Scientist: The target is a MoaD/ThiS family protein from Gammaproteobacteria.

Target sequence: MTTVTVRIPSPLRSHADGQAELTVSGATVGEILVELARRYPALGQRLLTPEGAVRPYVNLFVGERNLNALAGLDTPLQGGEVISVLPAVAGGQRGKGIRRA

Starting minibinder: SLEEEERERERRQLLQDDKEDKEWVKGFFNELIREARERGDSEEAVEELRRMMRNQLRMVYEVYLMELEAVQ

Folding the sequences together gives this model.
């Protein structure tokens, strides 16, 4: 079972129970995001379209490398990586949940 | 009017969101740069991180502008 750390930027933490980092299992970046969306549906809606693609203007880094320079959602993971979610999420980002948390 | 007040509040919130996103992006990349220098990475590698930061900040600003236009 491959596990990684997902770093959540402050505007989105209210959708992840206030956590700055989450431990998630999956063999590819896509599996990590699907699992995140299953555990935290509101966070998933900010990251993924209903069809399961990464929303426009959402950028993910695996370590120091932008996902777009890798294999996208099919990027394989070996375990222990840090996936960072960078802000600039259009549409439905931040707001109600953040204010209440 | 109440509608004008609501639009002004939305604009202020968008500006605040933009500021917070920019600070997070700067913090993220500045930490990567600091770590790269500590391990002795080349100046070329550090400059690539700076380029990535500039690109991300541009995207943050572009999102802000798109959202601001939608309020109007």

Colleague: All structures and binding effects discussed here come from computer prediction, not laboratory measurement.

Scientist: Take Leu49→Val + Glu62→Ala in the binder's second helix. The old residues only graze target Glu64 and Tyr57, respectively. Would this design bind better or worse than the starting one?

Colleague: Worse, by prediction, with no reliable binding position. Such faint contacts don't explain that, though smaller side chains might support the binder's own fold less well.

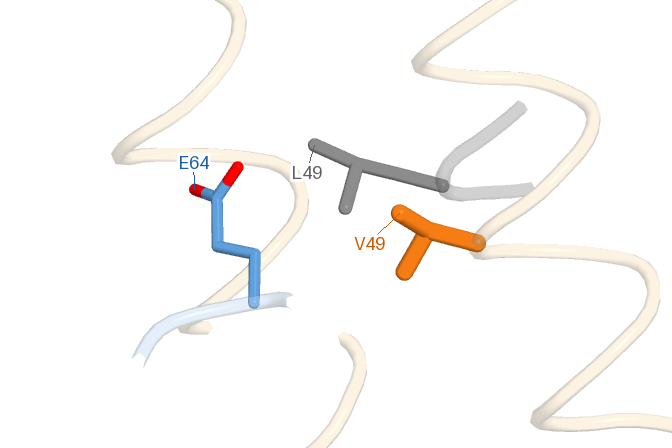
Leu49→Val near target Glu64, with the old side chain gray, the new one orange and target residues blue. Dashes in these pictures mark polar contacts in a single prediction; the text counts only contacts that most of the models share.

Scientist: In the first helix, Asp17 and Asp21 both form salt bridges with target Arg94, and Asp21 also rests on target Pro87. Does Asp17→Lys + Asp21→Glu make the association less stable?

Colleague: Yes, it is predicted to weaken, and the placement becomes uncertain. Lysine may repel the arginine, while the longer glutamate may fit poorly.

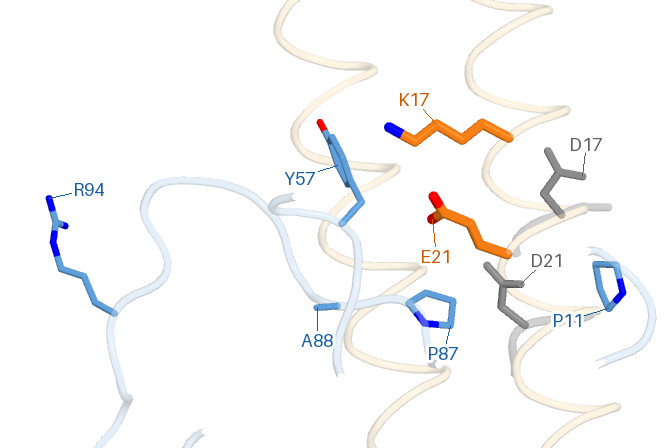
Asp17→Lys + Asp21→Glu with target Pro11, Pro87 and Arg94.

Scientist: Verdict on Asp17→Leu + Trp24→Glu? Asp17 has that salt bridge, and Trp24 lies against target Pro9, Leu86 and Pro87.

Colleague: Detrimental in the prediction, leaving no dependable pose. Leucine cannot form the bridge, and glutamate is probably a poor replacement for a broad ring on a nonpolar patch.

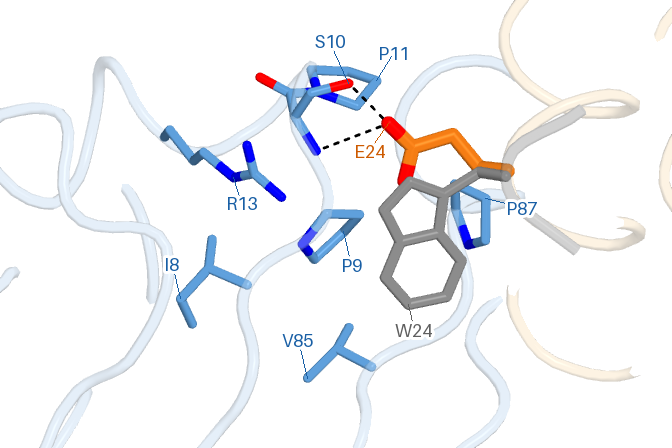
Trp24→Glu with target Pro9, Pro11 and Pro87.

Scientist: In the second helix, Gln56 hydrogen-bonds to target Asn59 and the Pro87 backbone, and touches Leu86. Val63 meets target Tyr57, Ala88 and Ala90. Is Gln56→Arg + Val63→Pro better or worse?

Colleague: Predicted binding is worse, with no trustworthy arrangement. Arginine may be too long for glutamine's site, and proline tends to disrupt helices.

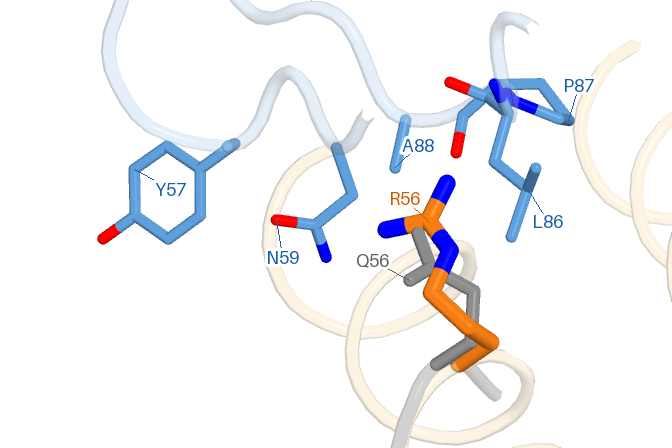
Gln56→Arg with target Asn59, Leu86 and Pro87.

Scientist: Does Gln56→Leu + Val63→Leu, at those same contacts, destabilize the complex?

Colleague: Yes, the modelled complex is less stable, and its geometry is unresolved. Leucine suits helices, but its side chain cannot hydrogen-bond. Both designs suggest that Gln56's amide matters, although neither isolates it.

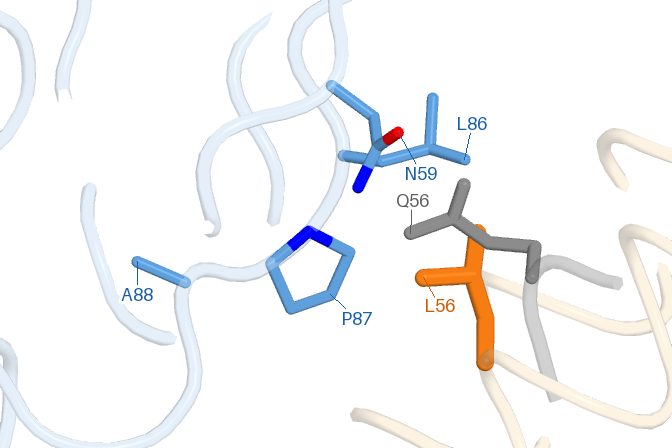
Gln56→Leu with target Asn59, Leu86 and Pro87.

Scientist: Your verdict on Phe29→Trp + Arg39→Lys in the first helix? Phe29 sits against target Phe61 and Leu86, and Arg39 forms a salt bridge with target Glu64.

Colleague: Predicted to be detrimental, with no convincing fit. Tryptophan may crowd the hydrophobic patch, or the shorter lysine may reach the glutamate less well.

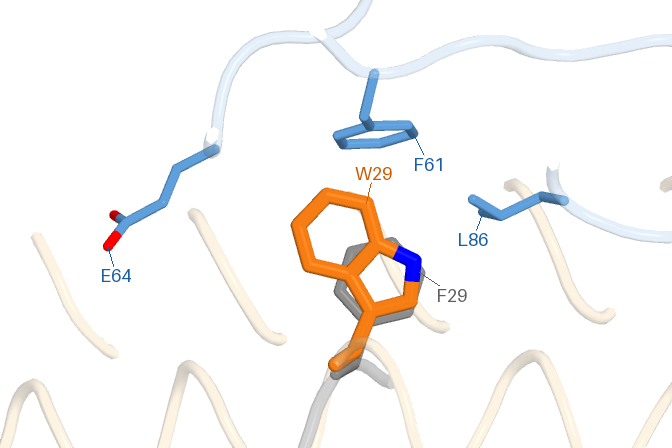
Phe29→Trp with target Phe61, Glu64 and Leu86.

Scientist: Binder Val25 touches target Pro87, and binder Met59 lies along target Tyr57. Would Val25→Tyr + Met59→Tyr bind better or worse?

Colleague: It is expected to bind worse, and its position is unclear. Perhaps there is too little room for one or both rings. The starting sequence remains the working design.

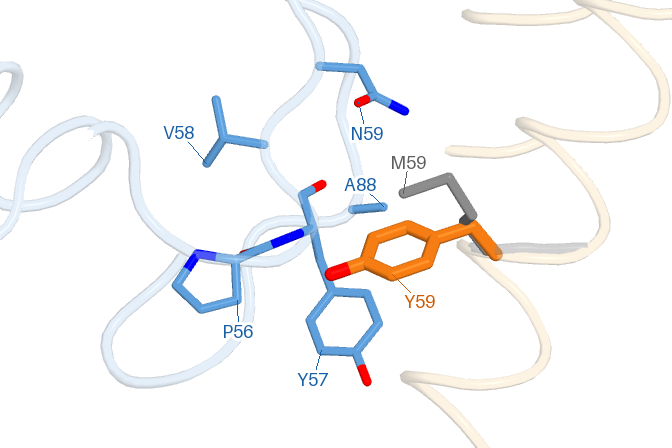
Met59→Tyr with target Pro56, Tyr57 and Ala88.

Scientist: Glu35, in the first helix, is close to the similarly charged target Glu64. Glu44, in the second, has no lasting target contact. Does Glu35→Arg + Glu44→Ala make the association less stable?

Colleague: No, it is predicted to become far more stable, and both changes enter the working design. Arg35 leans on target Glu64 and forms a salt bridge, while Ala44 stays clear of the target. Replacing repulsion with attraction is the likely reason, though Ala44 could help the binder's helix.

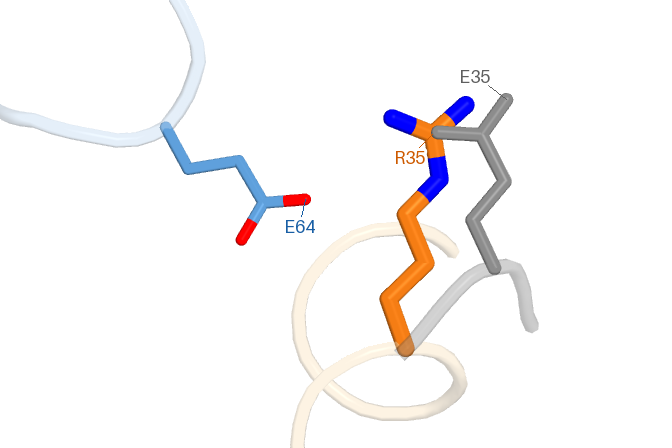
Glu35→Arg beside target Glu64.

Scientist: Verdict on Asp21→Tyr + Val60→Phe? In the working design, Asp21 touches target Pro87 and Val60 touches target Ala88.

Colleague: Strongly detrimental, as predicted binding goes. Tyr21 meets target Pro11 and Pro87, hydrogen-bonding to the latter's backbone, and Phe60 covers target Ala88, Val89 and Ala90. But the binder shifts, and its Trp24 and Val25 lose Pro87. The added bulk seems to displace existing packing.

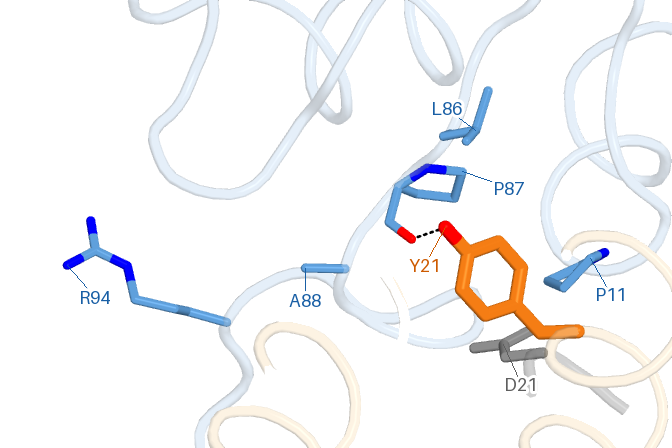
Asp21→Tyr with target Pro11, Pro87 and Ala88.

Scientist: Early in the first helix, Glu10 has no regular target contact and Gln13 just brushes target Gly95. Is Glu10→Leu + Gln13→Phe better or worse?

Colleague: Far worse in the prediction. Neither new residue holds on to the target, so the contacts don't explain it. Leaving greasy side chains exposed may be unfavorable.

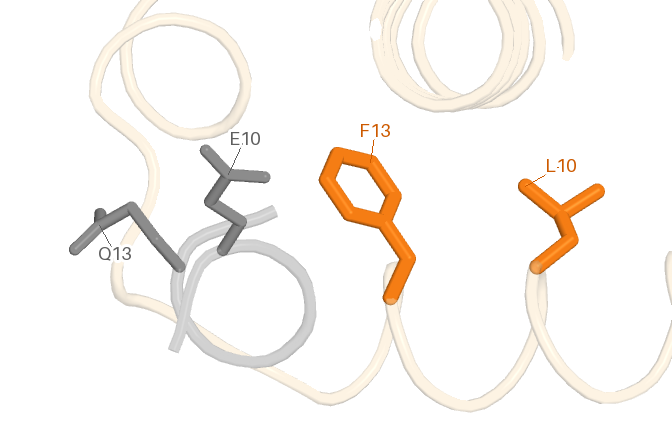
Glu10→Leu + Gln13→Phe, with no target residue close enough to draw.

Scientist: Binder Phe28 nestles against target Phe61, Ser84 and Leu86. Binder Glu67 hydrogen-bonds to the target's Gly92 backbone and forms a salt bridge with its Arg94. Does Phe28→Tyr + Glu67→Ser weaken the association?

Colleague: Yes, the predicted weakening is large. Tyr28 keeps the packing and adds a hydrogen bond to the target's Gly63 backbone, but Ser67 only skims target Gly91 and Ile98. Binder Leu32 also loses target Phe61, and Arg35 loses its bridge. Giving up Glu67's polar contacts may outweigh the new bond.

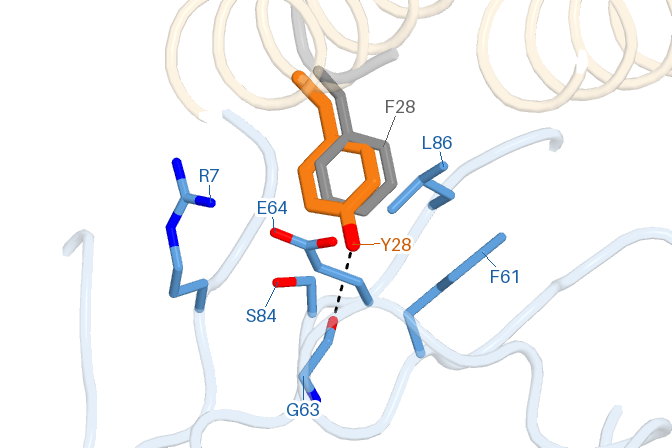
Phe28→Tyr with target Phe61, Gly63, Ser84 and Leu86.

Scientist: Verdict on Leu49→Phe + Val63→Asn? Leu49 now has no consistent target contact, and Val63 touches target Ala88.

Colleague: Beneficial by prediction, so both changes are carried forward. Phe49 grazes target Glu64, and Asn63 reaches both target Ala88 and Ala90. Asparagine may suit that loop's backbone, or phenylalanine may brace the binder. The gain comes despite losing the same Leu32 contact and Arg35 bridge, so neither looks essential.

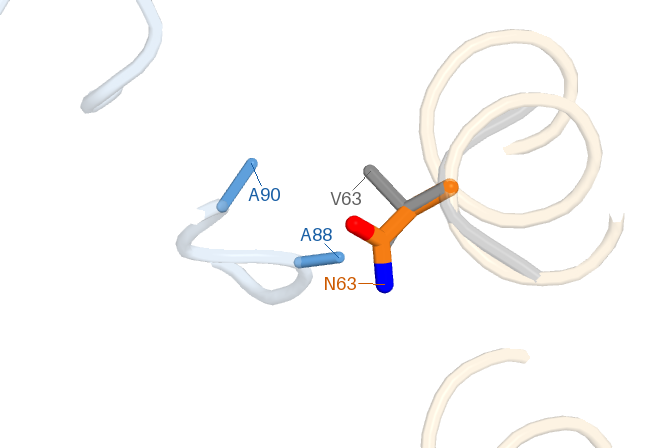
Val63→Asn with target Ala88 and Ala90.

Scientist: Would Phe28→Met + Arg58→Ile bind better or worse than that working design? Phe28 still sits on target Phe61, Ser84 and Leu86, while Arg58 has no stable target contact.

Colleague: Predicted binding is far worse, without a credible pose. Flexible methionine may not replace a flat ring, and isoleucine could unsettle the second helix.

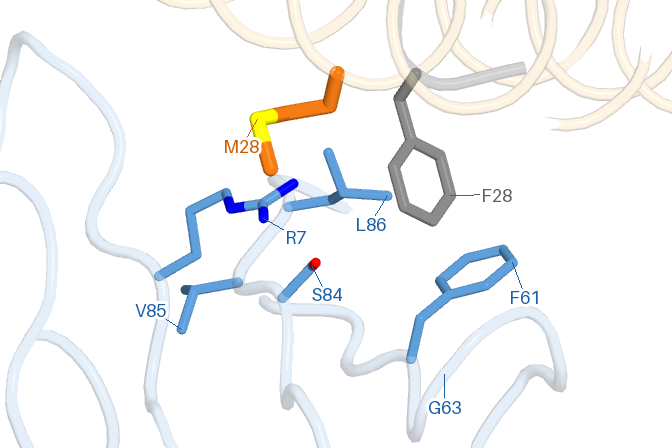
Phe28→Met with target Phe61, Ser84 and Leu86.

Scientist: Does Phe28→Trp + Arg35→Lys make the complex less stable? Phe28 has those same partners, and Arg35 now only brushes target Glu64.

Colleague: Yes, computed stability falls. Trp28 keeps the packing and hydrogen-bonds to target Ser84, but Lys35 makes no lasting contact, and binder Trp24 loses target Arg7. The larger ring may nudge its neighbor aside.

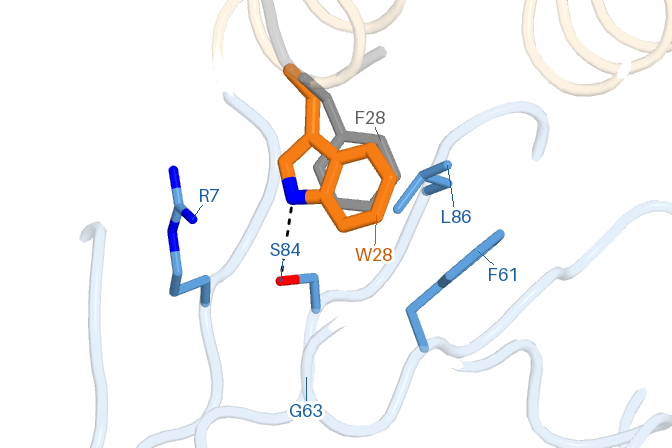
Phe28→Trp with target Arg7, Phe61, Ser84 and Leu86.

Scientist: Verdict on Phe28→Asn + Arg39→Ser? Phe28 covers that patch, and Arg39 retains its salt bridge to target Glu64.

Colleague: Predicted to be highly detrimental, with no well-defined binding position. Small polar residues probably give up both the hydrophobic packing and the charge pairing.

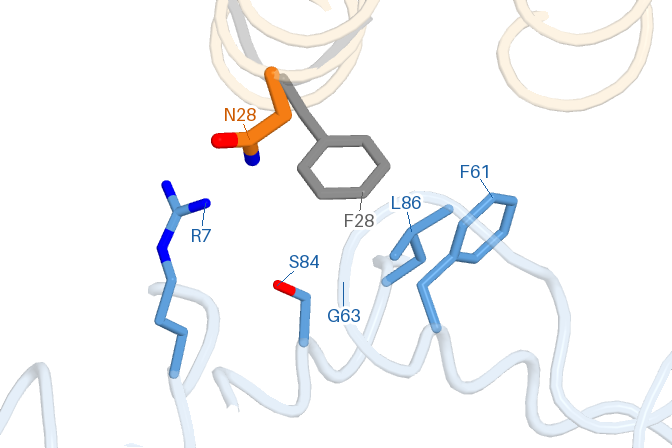
Phe28→Asn with target Phe61, Ser84 and Leu86.

Scientist: Binder Glu20 is only just in touch with target Ser10, and binder Tyr61 has no persistent target contact. Is Glu20→Tyr + Tyr61→Glu better or worse?

Colleague: Predicted binding is better, and this becomes the working design. Tyr20 settles on target Pro11, while binder Glu61 stays off the interface. The binder shifts: its Leu14 and Asp17 reach target Ala90, and its Asp21 hydrogen-bonds to the target's Val89 backbone. Asp21 loses target Pro11, and Trp24 loses target Leu86. Aromatic rings pair well with proline, which may explain the gain, though shedding an exposed tyrosine could also help.

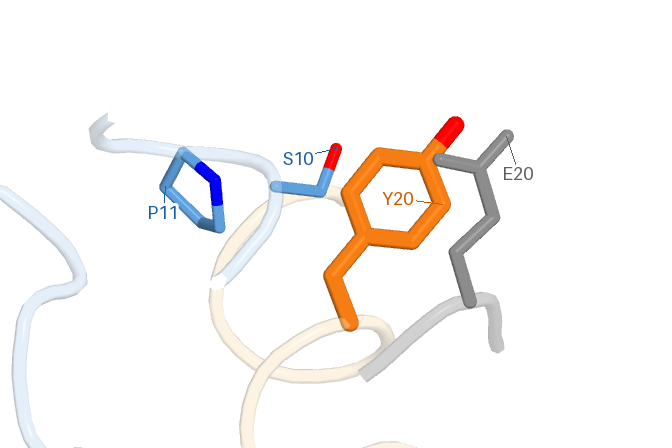
Glu20→Tyr with target Ser10 and Pro11.

Scientist: Binder Glu10 now forms a salt bridge with target Arg94, and binder Glu31 has no regular target contact. Does Glu10→Arg + Glu31→Arg destabilize the association?

Colleague: Yes, greatly, according to the prediction. Arg10 loses the bridge, and Arg31 sits near the positive target Arg7. Binder Trp24 regains target Leu86, but Leu14 loses target Ala90, and Asp21 loses its bonds to the target's Val89 and Ala90 backbone. Positive charge probably suits neither spot.

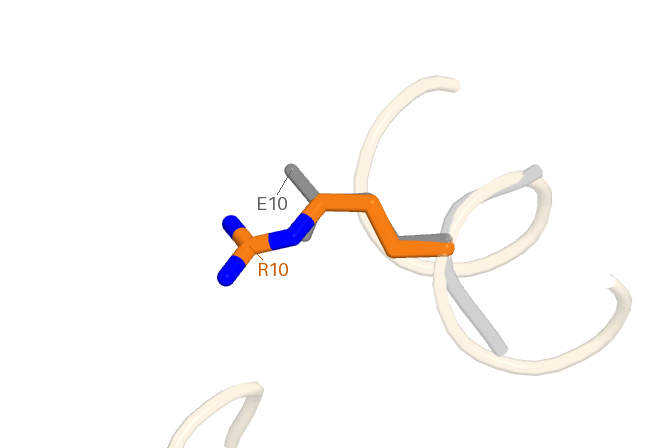
Glu10→Arg, with no target residue near enough to show.

Scientist: Which design is best overall?

Colleague: The one carrying Glu20→Tyr + Glu35→Arg + Glu44→Ala + Leu49→Phe + Tyr61→Glu + Val63→Asn. It is predicted to bind far better than the start, with a confidently modelled interface.

Its sequence is: SLEEEERERERRQLLQDDKYDKEWVKGFFNELIRRARERGDSEAAVEEFRRMMRNQLRMVEENYLMELEAVQ

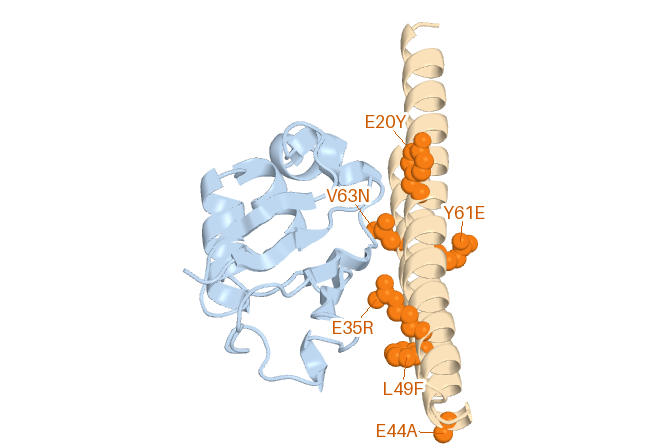
The whole final complex, with the target pale blue, the binder pale orange and side chains that differ from the start as orange spheres.

Scientist: So what does this target want from a binder?

Colleague: The changes came in pairs, so individual preferences are inferences. The predictions favor a hydrophobic center, with binder Phe28, Phe29 and Met52 on the target's Phe61 and Leu86 patch, Trp24 and Val25 at its Pro87, and Tyr20 on its Pro11. Binder Met59 and Val60 extend the packing to target Tyr57 and Ala88.

Around that center, they favor compact polar groups: binder Gln56 bonding to target Asn59 and the Pro87 backbone, and binder Asp21 and Asn63 bonding to the backbone around target Val89 and Ala90. Charges should be complementary, with binder Arg39 and Arg35 on the Glu64 side of the target and binder Glu10 facing its Arg94.

They disfavor replacing binder Phe28 or Gln56, shortening Glu67, adding bulk at positions already packed, and placing like charges near target Glu64, Arg7 or Arg94. Extra contacts that displace existing ones tend not to improve predicted binding.